# Nanobody substitutions against a Rhizobium DUF982 protein

The target is a DUF982 domain-containing protein from Rhizobium.

Target sequence: MGSVINVGFSLIWETPVVIHKGDFCTRAIDGPREALRYLQRDFGRRSGQLYWSAVYSCMMALRYRSAPELARKYFIIACGSARIDVD

Starting nanobody, numbered sequentially along the chain: QVQLQESGGGLEQAGDSLRLSCAASGLTLNPFLMGWFRQAPGKEREFVAYIFNVDDIKYYTNSVKGRFTISRDNAKNTVYLQMNSLKPEDTAVYYCARDKRGDDSEERELNFYWGQGTQVTVSS

All structures and binding outcomes here come from computation, not measurement.

## Y50F, F52G, Y59E and L110M

Q: In CDR2, Y50 hydrogen-bonds to target S66, Y59 touches it too, and F52 covers the target's S53, Y56, S57, L70 and Y74. CDR3's L110 lies around target M60. What does replacing all four do?

A: Predicted binding is reduced, and the mutant cannot be placed reliably. Losing the F52 ring may contribute, but no substitution is isolated.

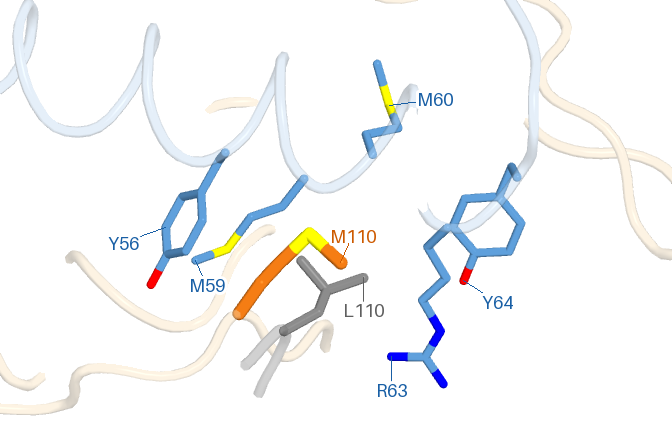
L110M, with the old side chain gray, the new one orange, and target Y56, M59, M60, R63 and Y64 blue. Each close-up shows one of several predicted models, with close polar atoms joined by dashes; some don't hold up in repeat predictions, and the text doesn't count them.

## V54M and D55L

Q: CDR2's V54 touches target Q49 and Y74, while D55 hydrogen-bonds to that tyrosine. How do methionine and leucine fare?

A: The mutant underperforms in silico, with an uncertain pose. One possible cost is that leucine cannot make aspartate's side-chain hydrogen bond.

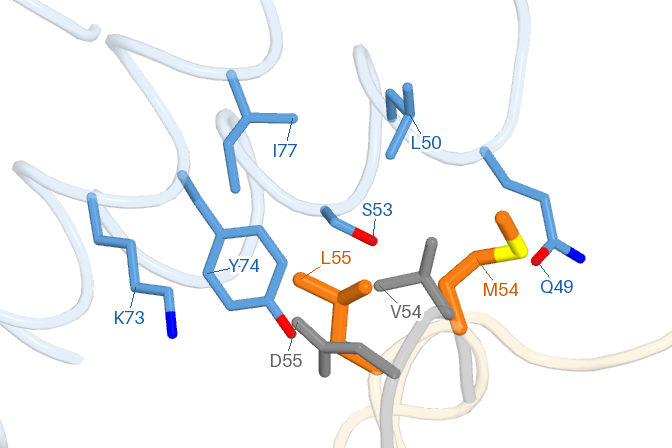
D55L and V54M near target Q49, K73 and Y74.

## F32E, Y59N, D99N and E109L

Q: CDR1's F32 meets target Q49, W52 and Y56, and Y59 meets target S66 and A67. In CDR3, D99 touches target Y56 and E109 grazes target M59. What follows from these substitutions?

A: They are expected to hurt greatly. No dependable pose emerges to show why.

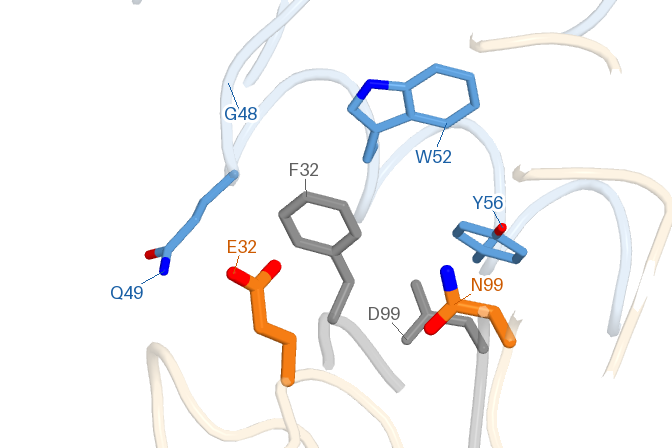
F32E and D99N overlaid on the earlier pose, with target Q49, W52 and Y56.

## L33I, F52P, E107D and N111I

Q: Target Y56 touches the binder's L33 (CDR1), F52 and, faintly, N111 (CDR3). CDR3's E107 has a backbone hydrogen bond with target Q40. How does this mutant compare?

A: It is a far poorer predicted binder, without a settled pose. Proline might distort CDR2, though any of the four could be responsible.

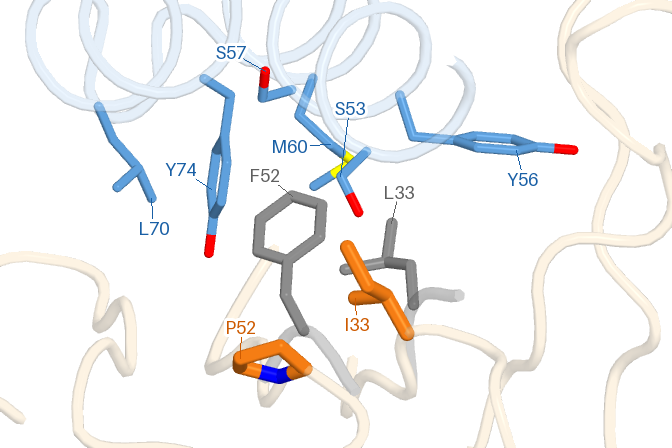
F52P and L33I overlaid on the earlier pose, with target Y56, M60 and Y74.

## D99Y

Q: D99 rests against target Y56. What if it alone becomes tyrosine?

A: Predicted binding is sharply reduced. The ring may be too bulky here, although no trustworthy pose confirms this.

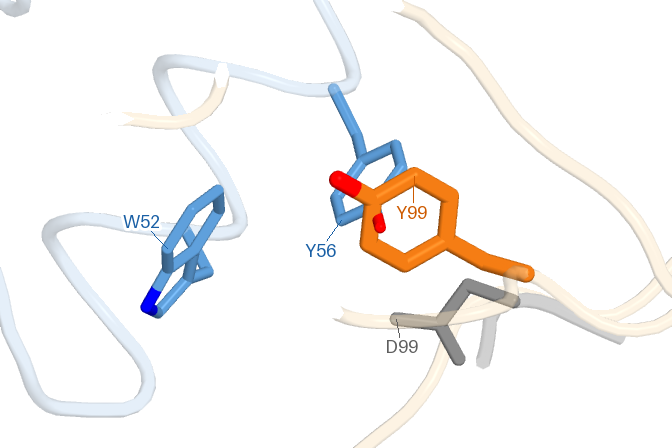
D99Y overlaid on the earlier pose, with target W52 and Y56.

## D99Y and E107L

Q: E107 contacts target Q40 and W52. What happens when leucine there accompanies D99Y, beside target Y56?

A: The mutant comes out far behind in the prediction, its placement unresolved. D99Y could account for that, so leucine's effect is unknown.

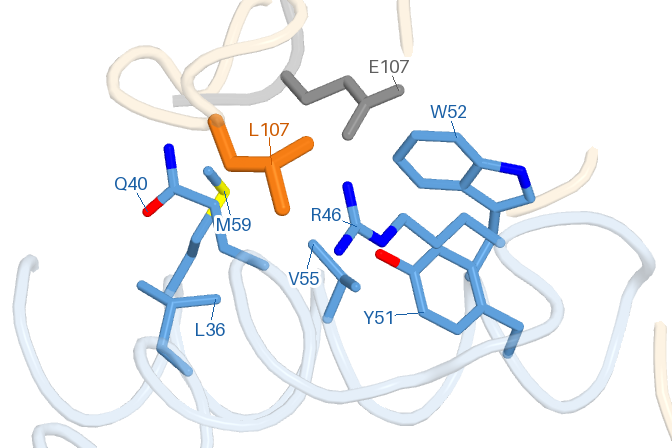
E107L near target Q40, R46 and W52.

## N111M

Q: N111 only brushes target Y56. What does methionine change?

A: Predicted binding is essentially unchanged, and N111 stays. M111 gains a backbone hydrogen bond with target Y56, perhaps offset as L33 loses target M60 and L110 loses target R63.

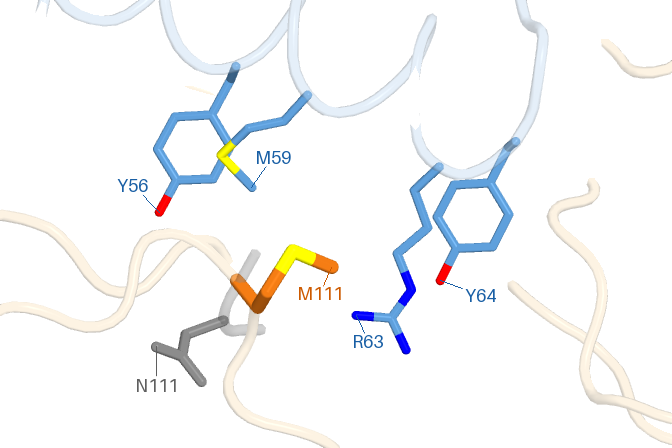
N111M near target Y56, M59, R63 and Y64.

## F52R and Y59P

Q: F52 spans the target helices bearing Y56 and Y74, and Y59 meets the target loop at S66 and A67. How do arginine and proline compare?

A: They are expected to hurt considerably. The pose is uncertain, but charge on a largely nonpolar patch and a constrained backbone are both plausible costs.

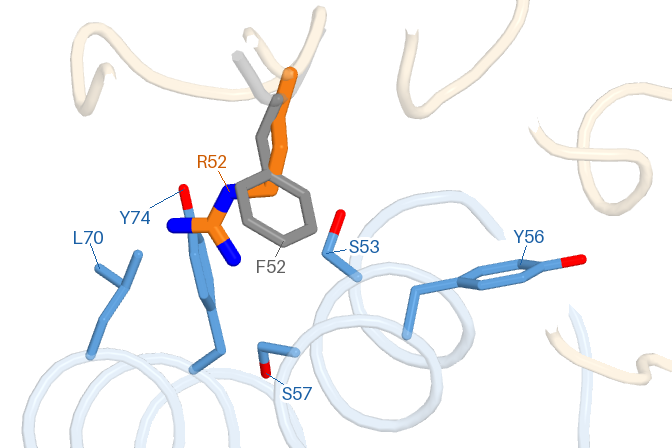
F52R overlaid on the earlier pose, with target Y56, L70 and Y74.

## Y50R, F52V, R108K and N111L

Q: Y50 and F52 cover a target surface including M60, S66 and L70. CDR3's R108 skims target Q40 and M59, and N111 skims target Y56. What does changing them do?

A: The mutant underperforms heavily in silico and has no reliable pose. Removing two aromatic rings is a likely, unisolated cause.

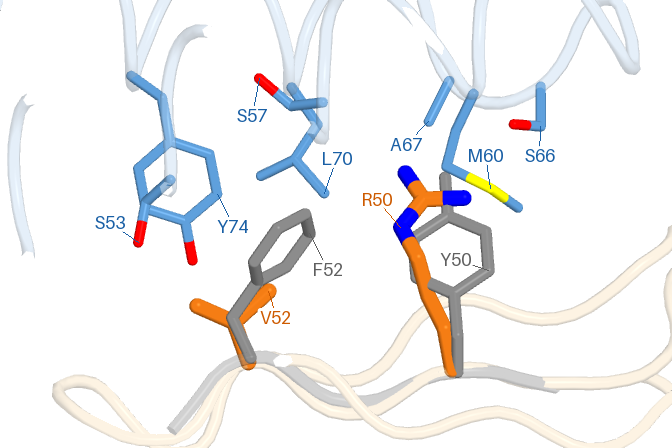
Y50R and F52V overlaid on the earlier pose, with target M60, S66 and L70.

## F32V, L33N, D99E and L110P

Q: All four original residues, from CDR1 and CDR3, touch target Y56. How do their replacements fare?

A: Predicted binding is greatly reduced, leaving the starting sequence as the working design. Thinner hydrophobic cover around target Y56 may be why, but the pose is unresolved.

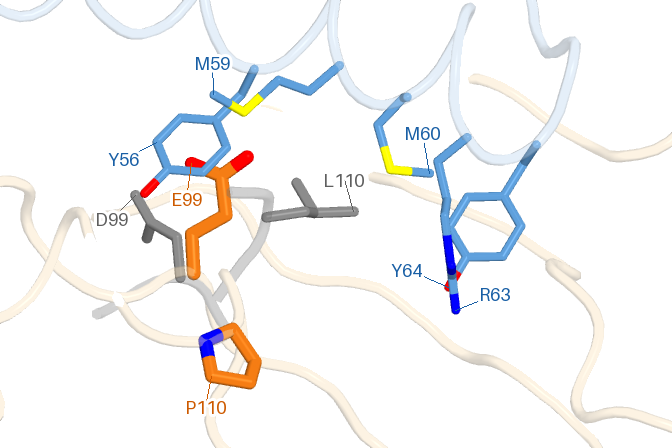
L110P and D99E overlaid on the earlier pose, with target Y56, M59 and M60.

## V54L

Q: V54 sits against target Q49 and Y74. What does one extra carbon do?

A: Predicted binding is improved, and V54L enters the working design. Leucine keeps those contacts and adds target L50 and S53, suggesting that its longer reach buries more surface.

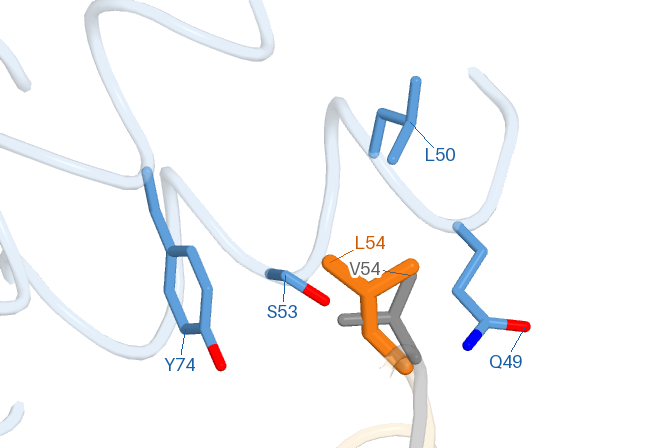
V54L near target Q49, L50, S53 and Y74.

## F32P, R101V, G102D and R108L

Q: F32 touches target G48, Q49, W52 and Y56. In CDR3, R101 grazes target Y56, G102 has no stable contact, and R108 lies near target R41, also positive. How does this mutant compare?

A: It comes out ahead in the prediction, and all four substitutions are kept. P32, V101 and L108 meet target W52, which D102 only brushes. L108 also reaches target L36, Q40, V55 and M59, and CDR3 gains backbone hydrogen bonds with target Q40, R46 and Y56. Trading charge repulsion for hydrophobic contact probably helps, though no single substitution can take the credit.

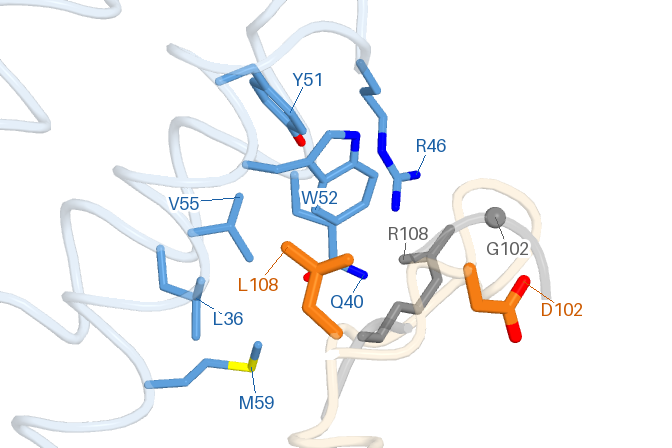
R108L and G102D near target L36, Q40, W52, V55 and M59.

## L54I

Q: L54 now touches target L50 and Y74. Does moving its branch point matter?

A: Predicted binding is about the same, so leucine stays. Isoleucine retains both contacts and adds target Q49 and S53, suggesting that either shape fits.

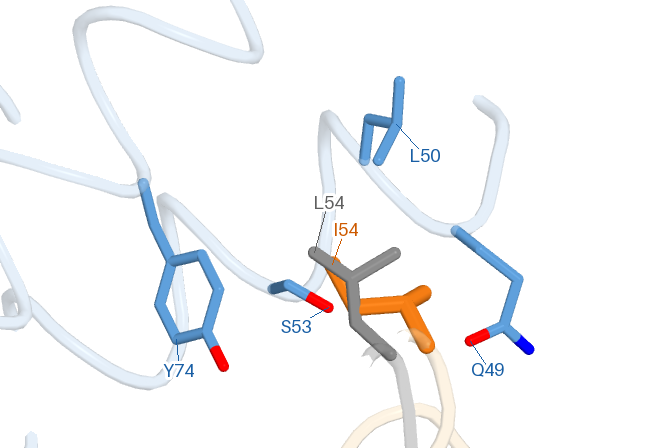
L54I near target Q49, L50, S53 and Y74.

## N30D and I57A

Q: CDR1's N30 grazes target Q49, and CDR2's I57 leans on target L70. What do an acid and a smaller side chain do?

A: The mutant outperforms the working design in silico and replaces it. Both positions keep the same partners, so the contacts do not explain the gain.

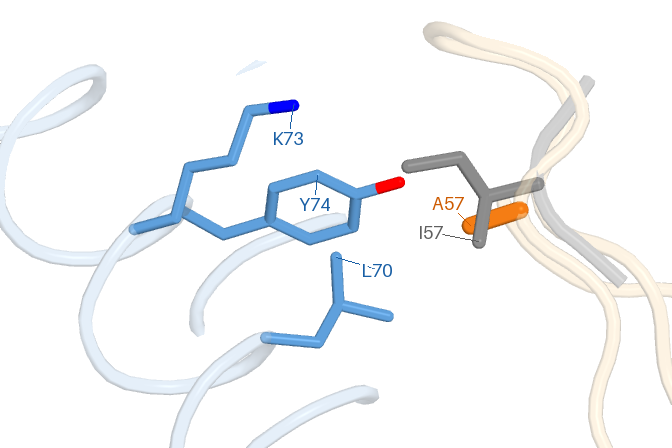
I57A near target L70, K73 and Y74.

## L33M and D99P

Q: L33 touches target Y56 and M60, and D99 shares that tyrosine. How do methionine and proline fare?

A: The pair is expected to help and is carried forward. Their partners are unchanged, but binder F47, D103 and F112 gain contact with target M60, R46 and Y56, respectively. Proline may steady CDR3, or flexible methionine may fit more closely; their effects are not separated.

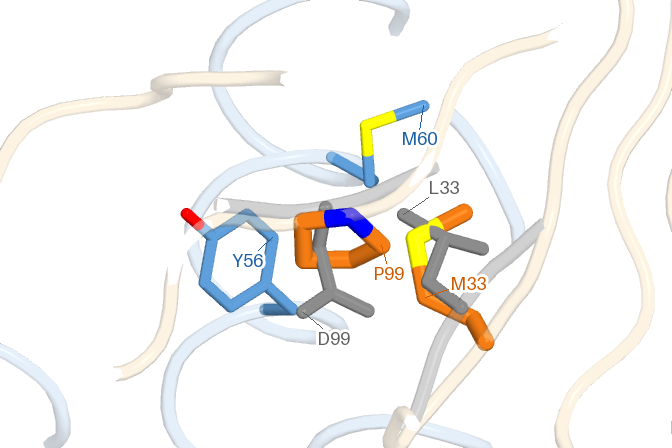
L33M and D99P near target Y56 and M60.

## D55S

Q: D55 now forms a salt bridge with target K73, besides touching and hydrogen-bonding to target Y74. What does serine do?

A: Predicted binding is strongly reduced. Serine keeps the hydrogen bond but loses the salt bridge and the packing against target Y74, so the negative charge probably matters.

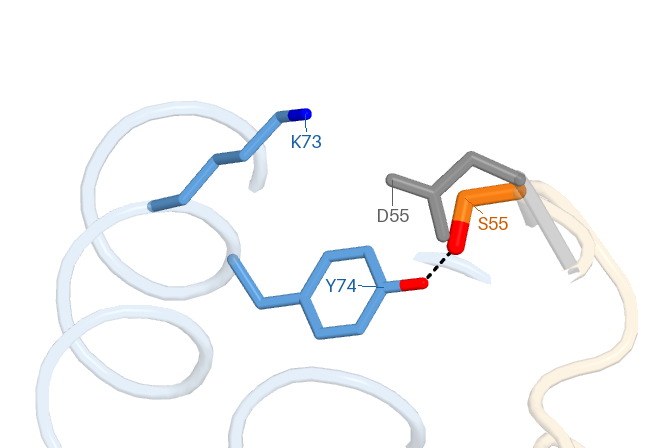
D55S near target K73 and Y74.

## L54F, P99I, L110K and F112I

Q: L54 touches target L50, Y74 and I77. CDR3's P99, L110 and F112 surround target Y56, with L110 also reaching target M59, M60 and R63. What follows from replacing all four?

A: The mutant is a much poorer predicted binder. F54 loses target Y74, K110 makes no lasting contact, and I112 only skims the surface, while I99 still meets target Y56. Lysine plausibly suits neither the target's methionines nor its positive R63, though the cause is not isolated.

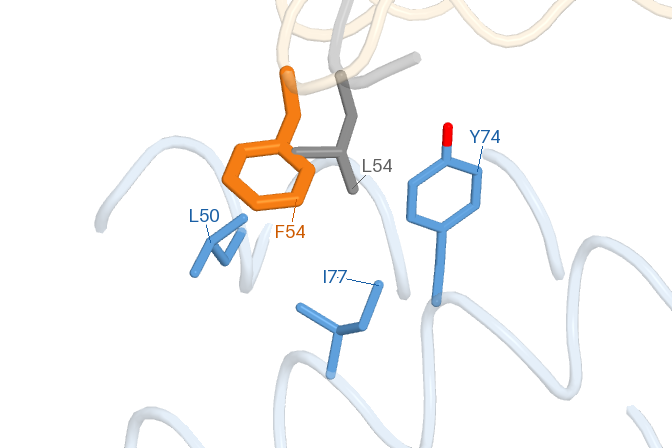
L54F near target L50, Y74 and I77.

## L54I and V101I

Q: L54 meets target L50, Y74 and I77, and V101 meets target W52. What does isoleucine at both do?

A: Predicted binding stays about level, and neither is kept. I54 trades target I77 for Q49 and I101 still touches target W52, suggesting comparable hydrophobic cover.

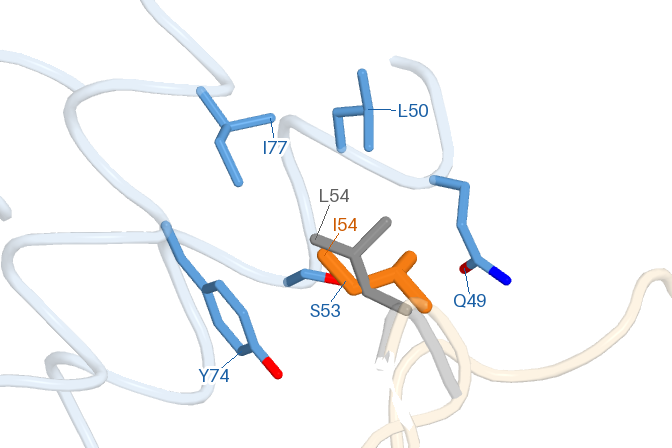
L54I near target Q49, L50, Y74 and I77.

## Y50F and L110Q

Q: Y50 touches target M60 and hydrogen-bonds to target S66, while L110 lies against target Y56, M59, M60 and R63. What if one loses its hydroxyl and the other turns polar?

A: The mutant comes out far behind in the prediction and is not kept. The pose shifts, F50 retains only target M60, and Q110 has no consistent partner. Either the lost hydrogen bond or the lost hydrophobic contact could be responsible.

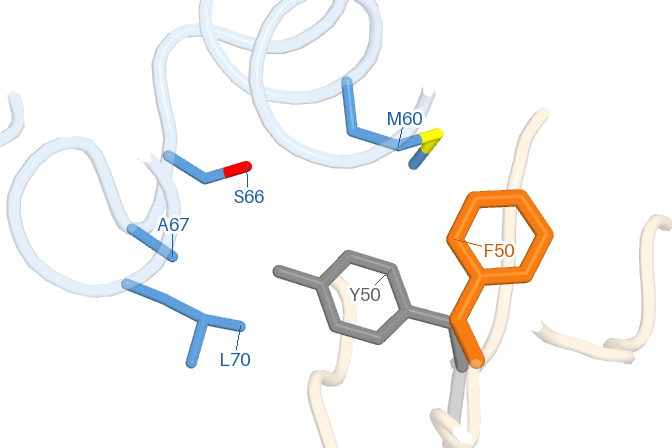
Y50F near target M60, S66, A67 and L70.

## What this target wants from a binder

The best design carries N30D, F32P, L33M, V54L, I57A, D99P, R101V, G102D and R108L. It is a far better predicted binder than the start, with a confidently modelled interface.

Final sequence: QVQLQESGGGLEQAGDSLRLSCAASGLTLDPPMMGWFRQAPGKEREFVAYIFNLDDAKYYTNSVKGRFTISRDNAKNTVYLQMNSLKPEDTAVYYCARPKVDDDSEELELNFYWGQGTQVTVSS

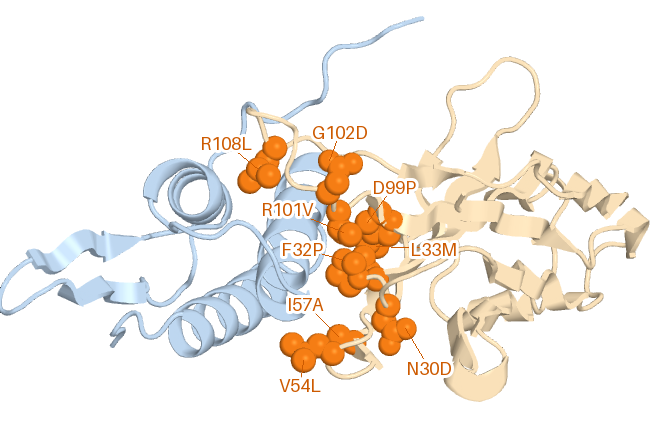
The final complex, with the target pale blue, the binder pale orange and changed side chains as orange spheres.

The predictions favor hydrophobic cover along the target helix bearing W52, Y56, M59 and M60, supplied by binder P32, M33, P99, V101, L108, L110 and F112. Framework F37 and F47 extend that cover to target Y64.

In CDR2, they favor leucine or isoleucine at 54 and aspartate at 55, opposite target K73; single substitutions support both preferences. Aromatic F52 across the helices and Y50, hydrogen-bonded to target S66, also appear favored, though that evidence comes from combined substitutions.

The predictions argue against tyrosine at 99 and serine at 55. Less certainly, they disfavor removing the ring at 52, keeping positive charge at 108, and placing polar or charged side chains at 110.